Designing a minibinder against a Chlorella PsbP C-terminal domain-containing protein

Target sequence: MADGIDGRTILNSVLGAYGLPQLKAAAGYRLFDDPEEPYSFEYPRSWVRRNNSLRSGFVISDFNTADQLKIEVFPQPPPELPLAQAVVAKLVNPAAEVGGDSRLELPPVSRIKTEVRVIDGKEYTIVAFPSETITRSGYQVRRKNLAVAASRRGSVYCLGCSARSDQYNADKEAIFEHIVTSFRLG

Starting binder: DSPYGLSPEEEKARKEHMRKLLEDPELMAADFEAKGLGKELKILMKRPRAMNEFLRSMRDYVNQ

Every structure and outcome here was computed, by comparing predicted interfaces, and none was measured.

1. The first variant made two swaps in the binder's helix 4, Ala50Pro and Phe54Met. Ala50 had grazed the target's Gly7 and Leu11, while Phe54 lay against its Val14, Leu15 and Tyr18. By the model, the variant was less likely to bind than the starting design, and it had no reliable pose. Proline may have disturbed the helix, though the methionine could also have contributed.

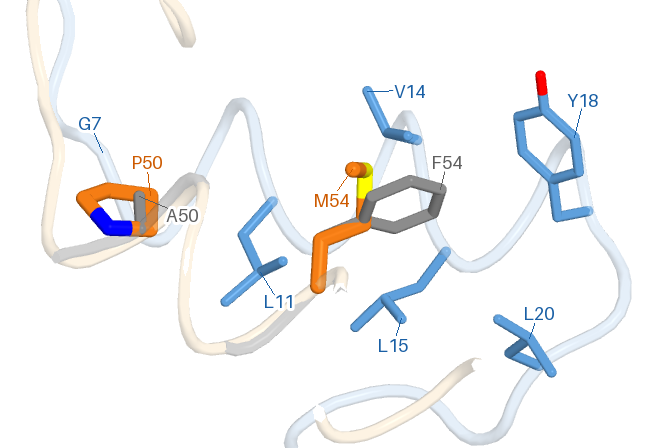
Phe54Met and Ala50Pro overlaid on the earlier pose near the target's Leu11, Val14 and Tyr18, with old side chains gray, new ones orange and target residues blue. Throughout, dashed lines are the polar contacts of just the one model drawn; the text goes by what most predictions agree on, which may be fewer bonds.

2. Next came Met18Leu in helix 1 and Arg47Leu in a loop. Met18 had touched the target's Leu20, and Arg47 had met its Gly7 and hydrogen-bonded to its Ile5 backbone. The modelled likelihood of binding hardly changed, so the starting design remained the running best. Leu18 moved onto the target's Tyr18 and Leu47 brushed its Pro35, suggesting that the lost hydrogen bond was dispensable.

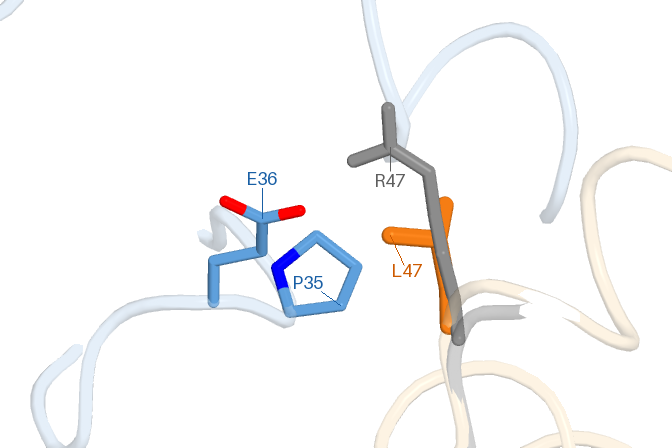
Arg47Leu near the target's Pro35 and Glu36, with the old binder overlaid on the new pose.

3. Arg14Ile in helix 1 was paired with Ser57His in helix 4. Arg14 had hydrogen-bonded to the backbone of the target's Tyr18 and Gly19, and Ser57 had skimmed its Leu15, Leu20 and Pro21. The model judged binding less likely and could not place the binder with confidence. Isoleucine cannot make those side-chain hydrogen bonds, and histidine may have been too bulky.

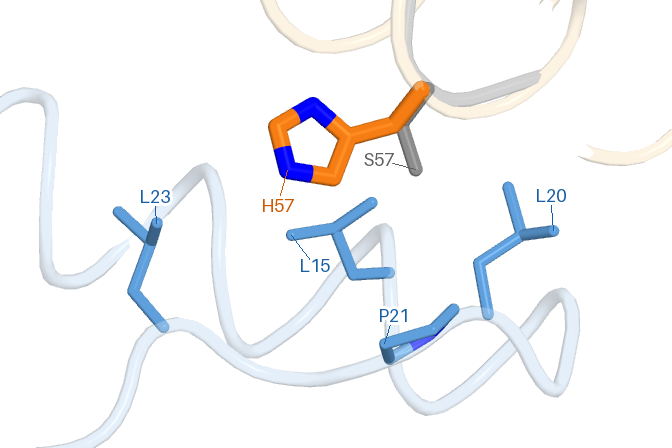
Ser57His overlaid on the earlier pose near the target's Leu15, Leu20 and Pro21.

4. This variant combined Phe32Asn in helix 2 with Arg47His. Phe32 had covered the target's Val14 and Tyr18, while Arg47 held its Ile5 backbone. Predicted binding became less likely, with no dependable pose. Since position 47 had already tolerated leucine, the likelier cause was replacing a hydrophobic ring with a small polar group.

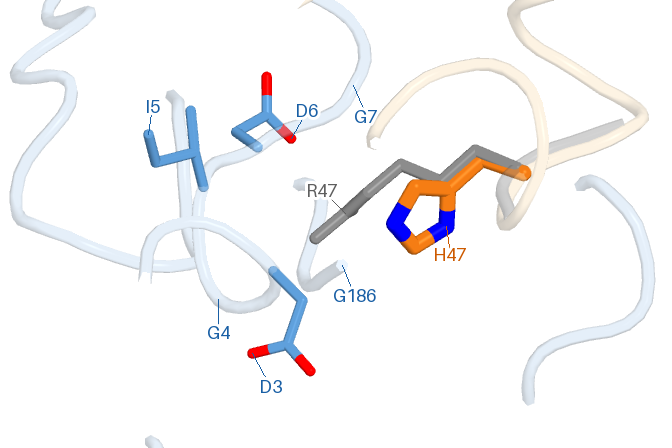
Arg47His overlaid on the earlier pose near the target's Ile5 and Gly7.

5. Arg47Asn shortened the side chain that reached the target's Ile5 and Gly7, and Ser57Thr enlarged the one beside its Leu15. By the model, the variant was about as likely to bind as the running best and did not replace it. Asn47 only grazed the target's Gly7, while Thr57 settled against its Leu15. A small loss and a small gain may have cancelled.

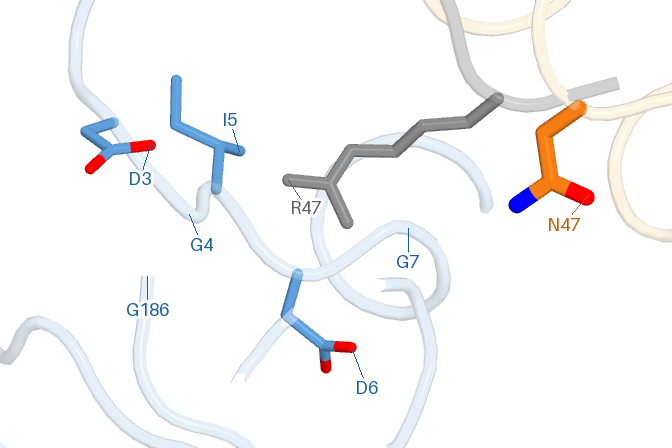
Arg47Asn near the target's Ile5 and Gly7.

6. Lys46Arg changed a helix 3 residue with no steady contact, and Glu53Met changed a helix 4 residue resting on the target's Leu11. The predicted chance of binding stayed about level, and neither swap was kept. Arg46 formed a salt bridge with the target's Asp3, and Met53 touched its Leu11 and Leu23. Why these added contacts brought no benefit was unclear.

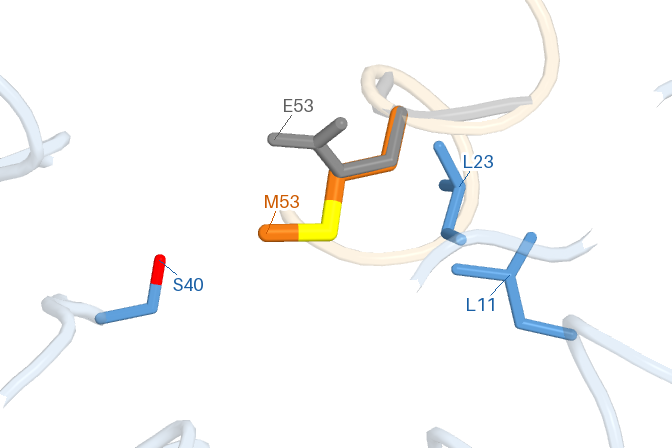
Glu53Met near the target's Leu11 and Leu23, with the old binder overlaid on the new pose.

7. Asp31Val and Lys35Phe both altered helix 2, where the old residues lay against the target's Tyr18 and Asp31 hydrogen-bonded to it. The model rated this variant far less likely to bind and found no trustworthy pose. Tyrosine has a polar hydroxyl as well as a ring, and two hydrophobic replacements probably left that group without a partner.

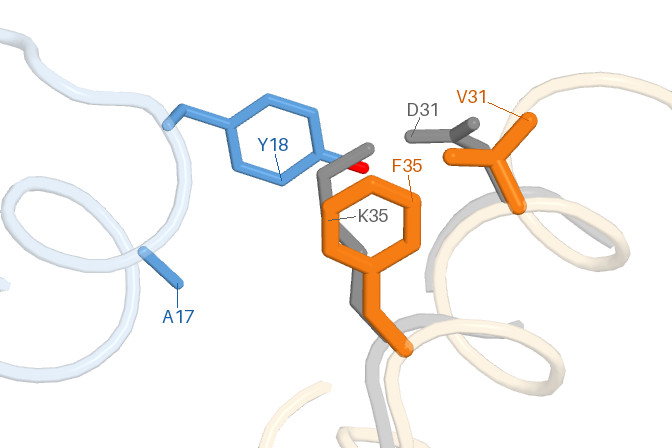
Lys35Phe and Asp31Val overlaid on the earlier pose near the target's Ala17 and Tyr18.

8. Ala50His and Glu53His went into helix 4, where Ala50 had brushed the target's Gly7 and Leu11 and Glu53 had leaned on that leucine. Binding was more likely, by the model, and this variant became the running best. His50 contacted the target's Gly7, Arg8 and Leu11, and hydrogen-bonded to its Asp33 and Gly7 backbone. His53 spanned the target's Leu11, Leu15 and Leu23, while the binder's Arg49 gained hydrogen bonds to the target's Pro38 backbone and Ser40. Histidine offers both a flat face and polar nitrogens, which plausibly suited this mixed surface.

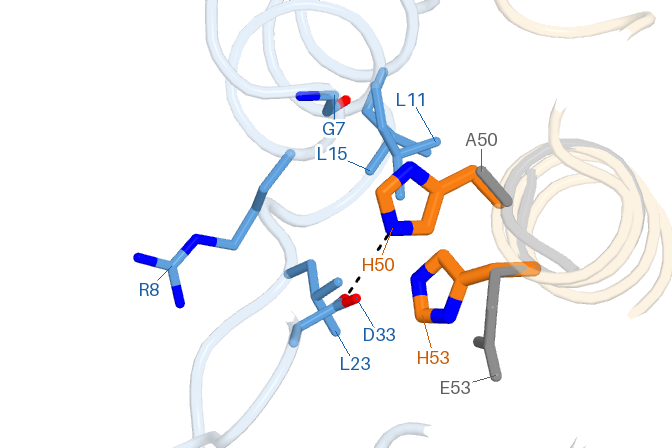
Ala50His and Glu53His near the target's Gly7, Leu11, Leu23 and Asp33, with the old binder overlaid on the new pose.

9. Arg14Lys and Leu21Ile were conservative swaps in helix 1. Arg14 had hydrogen-bonded to the backbone of the target's Tyr18, a residue that Leu21 only skimmed. The model found binding about equally likely, and the running best stood. Lys14 kept the hydrogen bond and Ile21 sat closer to the tyrosine, so similar chemistry apparently did a similar job.

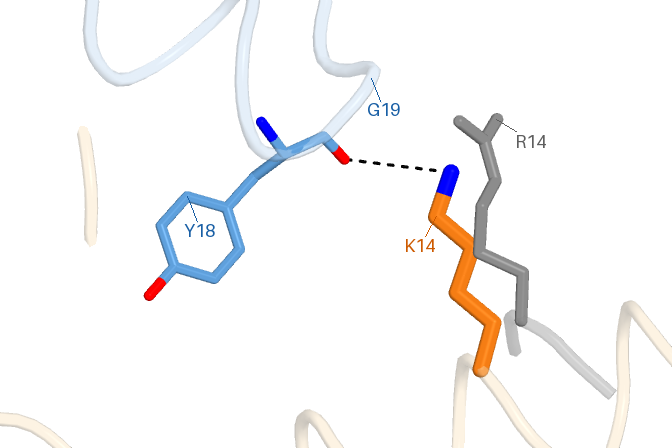
Arg14Lys near the target's Tyr18 and Gly19.

10. Asn52His and Phe54Leu followed in helix 4. Asn52 had grazed the target's Asp120, and Phe54 had covered its Val14, Tyr18 and Leu20. This variant was far more likely to bind, by the model, and took over as the running best. His52 rested against the target's Asp120, while Leu54 kept only its Val14. The binder's Ile43 and Pro48 gained contacts with the target's Ile5 and Gly186, respectively. The smaller leucine may have let the helix seat better, but neither swap was tested alone.

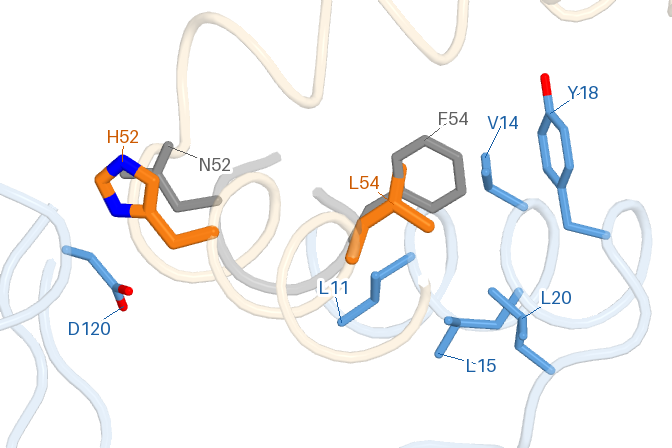
Phe54Leu and Asn52His near the target's Val14, Tyr18, Leu20 and Asp120.

11. Arg49Lys was combined with Leu54Phe, both in helix 4. Leu54 had touched the target's Val14. Arg49 had formed a salt bridge with the target's Asp33 and hydrogen bonds to the backbone of its Glu37, Pro38 and Gly186. The modelled likelihood of binding fell sharply. Lys49 kept the salt bridge but bonded to the backbone of the target's Asp34, Glu37 and Tyr39, no longer reaching Gly186. Phe54 recovered its old contacts. Lysine's single amino group probably could not replace arginine's broad tip, and the returning ring may have added to the cost.

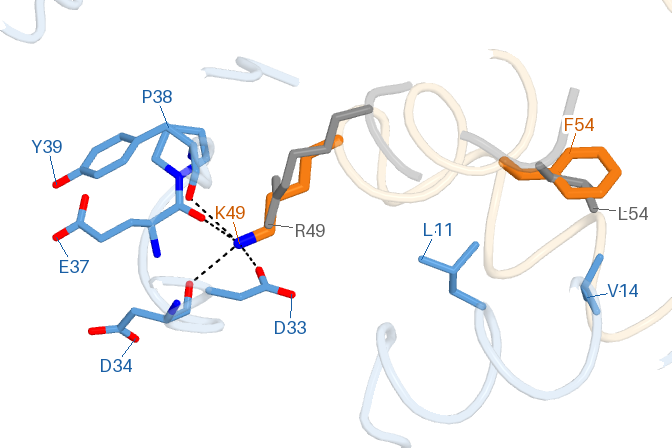
Arg49Lys and Leu54Phe near the target's Val14, Asp33, Glu37 and Tyr39.

12. Lys46Ala trimmed a side chain that brushed the target's Met1, while Arg49His replaced the residue linking its Asp33, Glu37, Pro38 and Gly186. By the model, binding was much less likely. Ala46 made no steady contact, and His49 managed only a hydrogen bond to the target's Asp33 and a contact with its Pro38. Histidine was probably too short, and too weakly charged, to sustain the network.

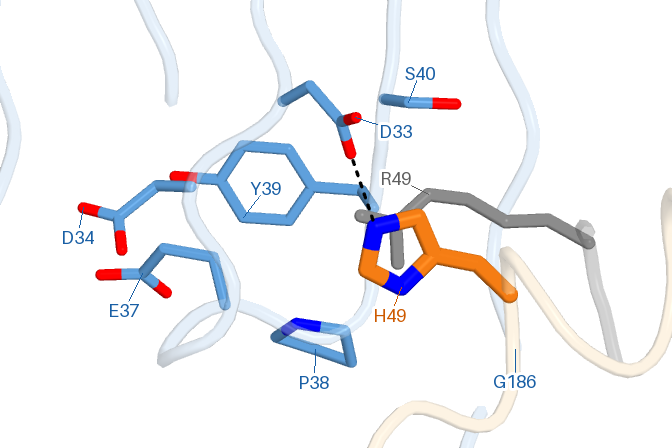
Arg49His near the target's Asp33, Pro38 and Gly186.

13. Asp31Gly removed the side chain that hydrogen-bonded to the target's Tyr18, and His52Tyr enlarged the ring beside its Asp120. The model considered the variant far less likely to bind, and its pose was uncertain. The parallel with variant 7 pointed to Asp31, though glycine can also loosen a helix and the larger ring may have fitted poorly.

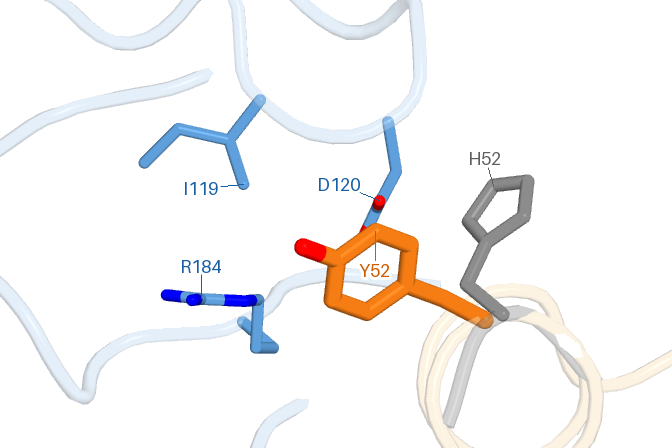
His52Tyr overlaid on the earlier pose near the target's Asp120 and Arg184.

14. His17Asn and Met18Tyr changed neighbours in helix 1. His17 had no steady contact, and Met18 by now only grazed the target's Tyr18. The model found this variant more likely to bind, making it the running best. The binder's new Tyr18 lay against the target's Tyr18 and hydrogen-bonded to its backbone, a bond the binder's Arg14 gave up. Asn17 stayed clear of the target, so the tyrosine, supplying both ring and hydroxyl, was the more plausible source of the gain.

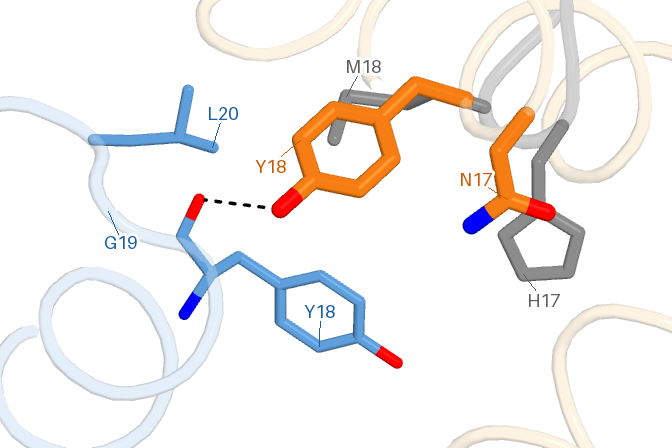
Met18Tyr and His17Asn near the target's Tyr18, Gly19 and Leu20.

15. Arg49Met and Leu54Pro replaced the salt-bridge partner of the target's Asp33 and the leucine on its Val14. Binding became far less likely in the prediction. The pose shifted: Met49 had no steady contact, Pro54 met the target's Leu11, Val14 and Leu15, and the binder's Ile43 and Leu44 left the target's Ile10. Losing the polar network and putting proline within a helix could each have unseated the binder.

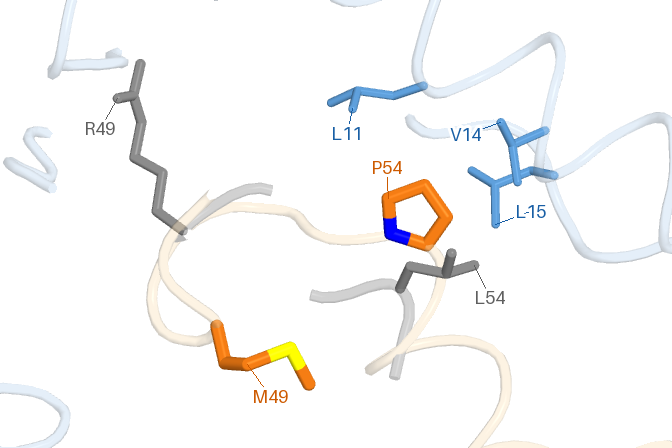
Arg49Met and Leu54Pro near the target's Leu11, Val14 and Leu15, with the old binder overlaid on the new pose.

16. Arg49Lys was now paired with Arg56Ala, also in helix 4. Arg49 had held the target's Asp33 and nearby backbone, while Arg56 formed a salt bridge with its Asp120, close to its like-charged Arg184. This variant was much less likely to bind, by the model. Lys49 again kept the target's Asp33 but missed its Gly186, and Ala56 touched its Asp120 without a salt bridge. With Leu54 retained this time, the result strengthened the case for arginine at 49, although Ala56 may have shared the blame.

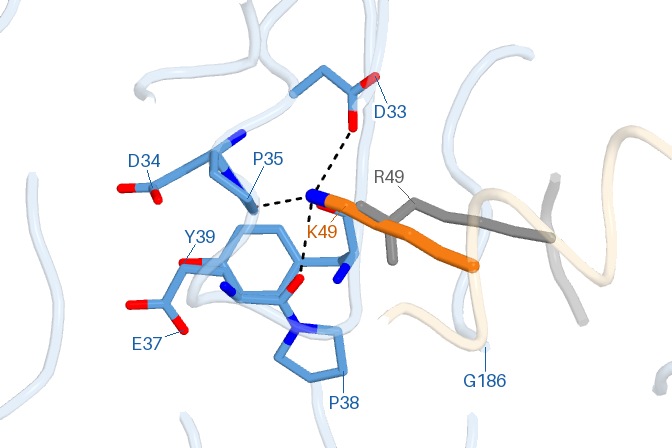
Arg49Lys near the target's Asp33, Glu37, Tyr39 and Gly186.

17. Arg14Met and Arg47Gln replaced two lightly engaged arginines, the first by the target's Tyr18 and Gly19, the second by its Ile5, Gly7 and Gly186. The model put this variant below the running best in likelihood of binding. Met14 lost contact, Gln47 still brushed both target glycines, and the binder's His50 left the target's Arg8. These small changes did not clearly explain the decline.

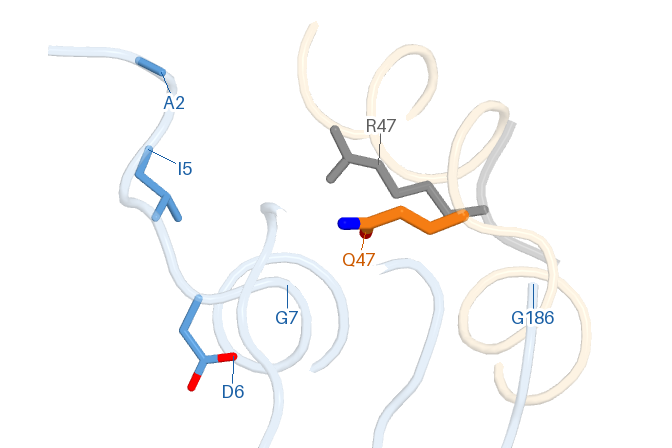
Arg47Gln near the target's Ile5, Gly7 and Gly186.

The best design overall was variant 14, carrying His17Asn, Met18Tyr, Ala50His, Asn52His, Glu53His and Phe54Leu. By the model, it was far more likely to bind than the starting design, and its interface was predicted with confidence.

Final binder: DSPYGLSPEEEKARKENYRKLLEDPELMAADFEAKGLGKELKILMKRPRHMHHLLRSMRDYVNQ

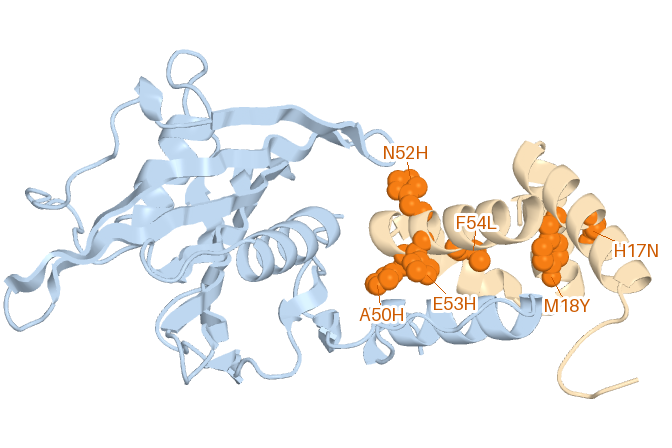
The final complex, with the target pale blue, the binder pale orange and side chains that differ from the start as orange spheres.

The predictions favor a binder that covers the target's hydrophobic patch and secures its polar edges. The binder's Phe32, Ile43, Leu44, Leu54, Met58 and Tyr61 supply nonpolar surface for the target's Ile10, Leu11, Val14, Tyr18 and Leu20. The target's Tyr18 also wants hydrogen-bond partners, supplied by the binder's Asp31 and Tyr18. Arginine is favored at binder position 49, where it ties the target's Asp33 to the backbone of its Glu37, Pro38 and Gly186. Histidines suit binder positions 50 and 53 around the target's Leu11, while the binder's His52 and Arg56 meet the target's Asp120.

The predictions argue against replacing the binder's Arg49, even with lysine, or its Asp31 or Phe32. They also disfavor proline in helix 4 and a hydrophobic residue at binder position 14. Because every variant carried two swaps, these preferences for single positions remain inferences.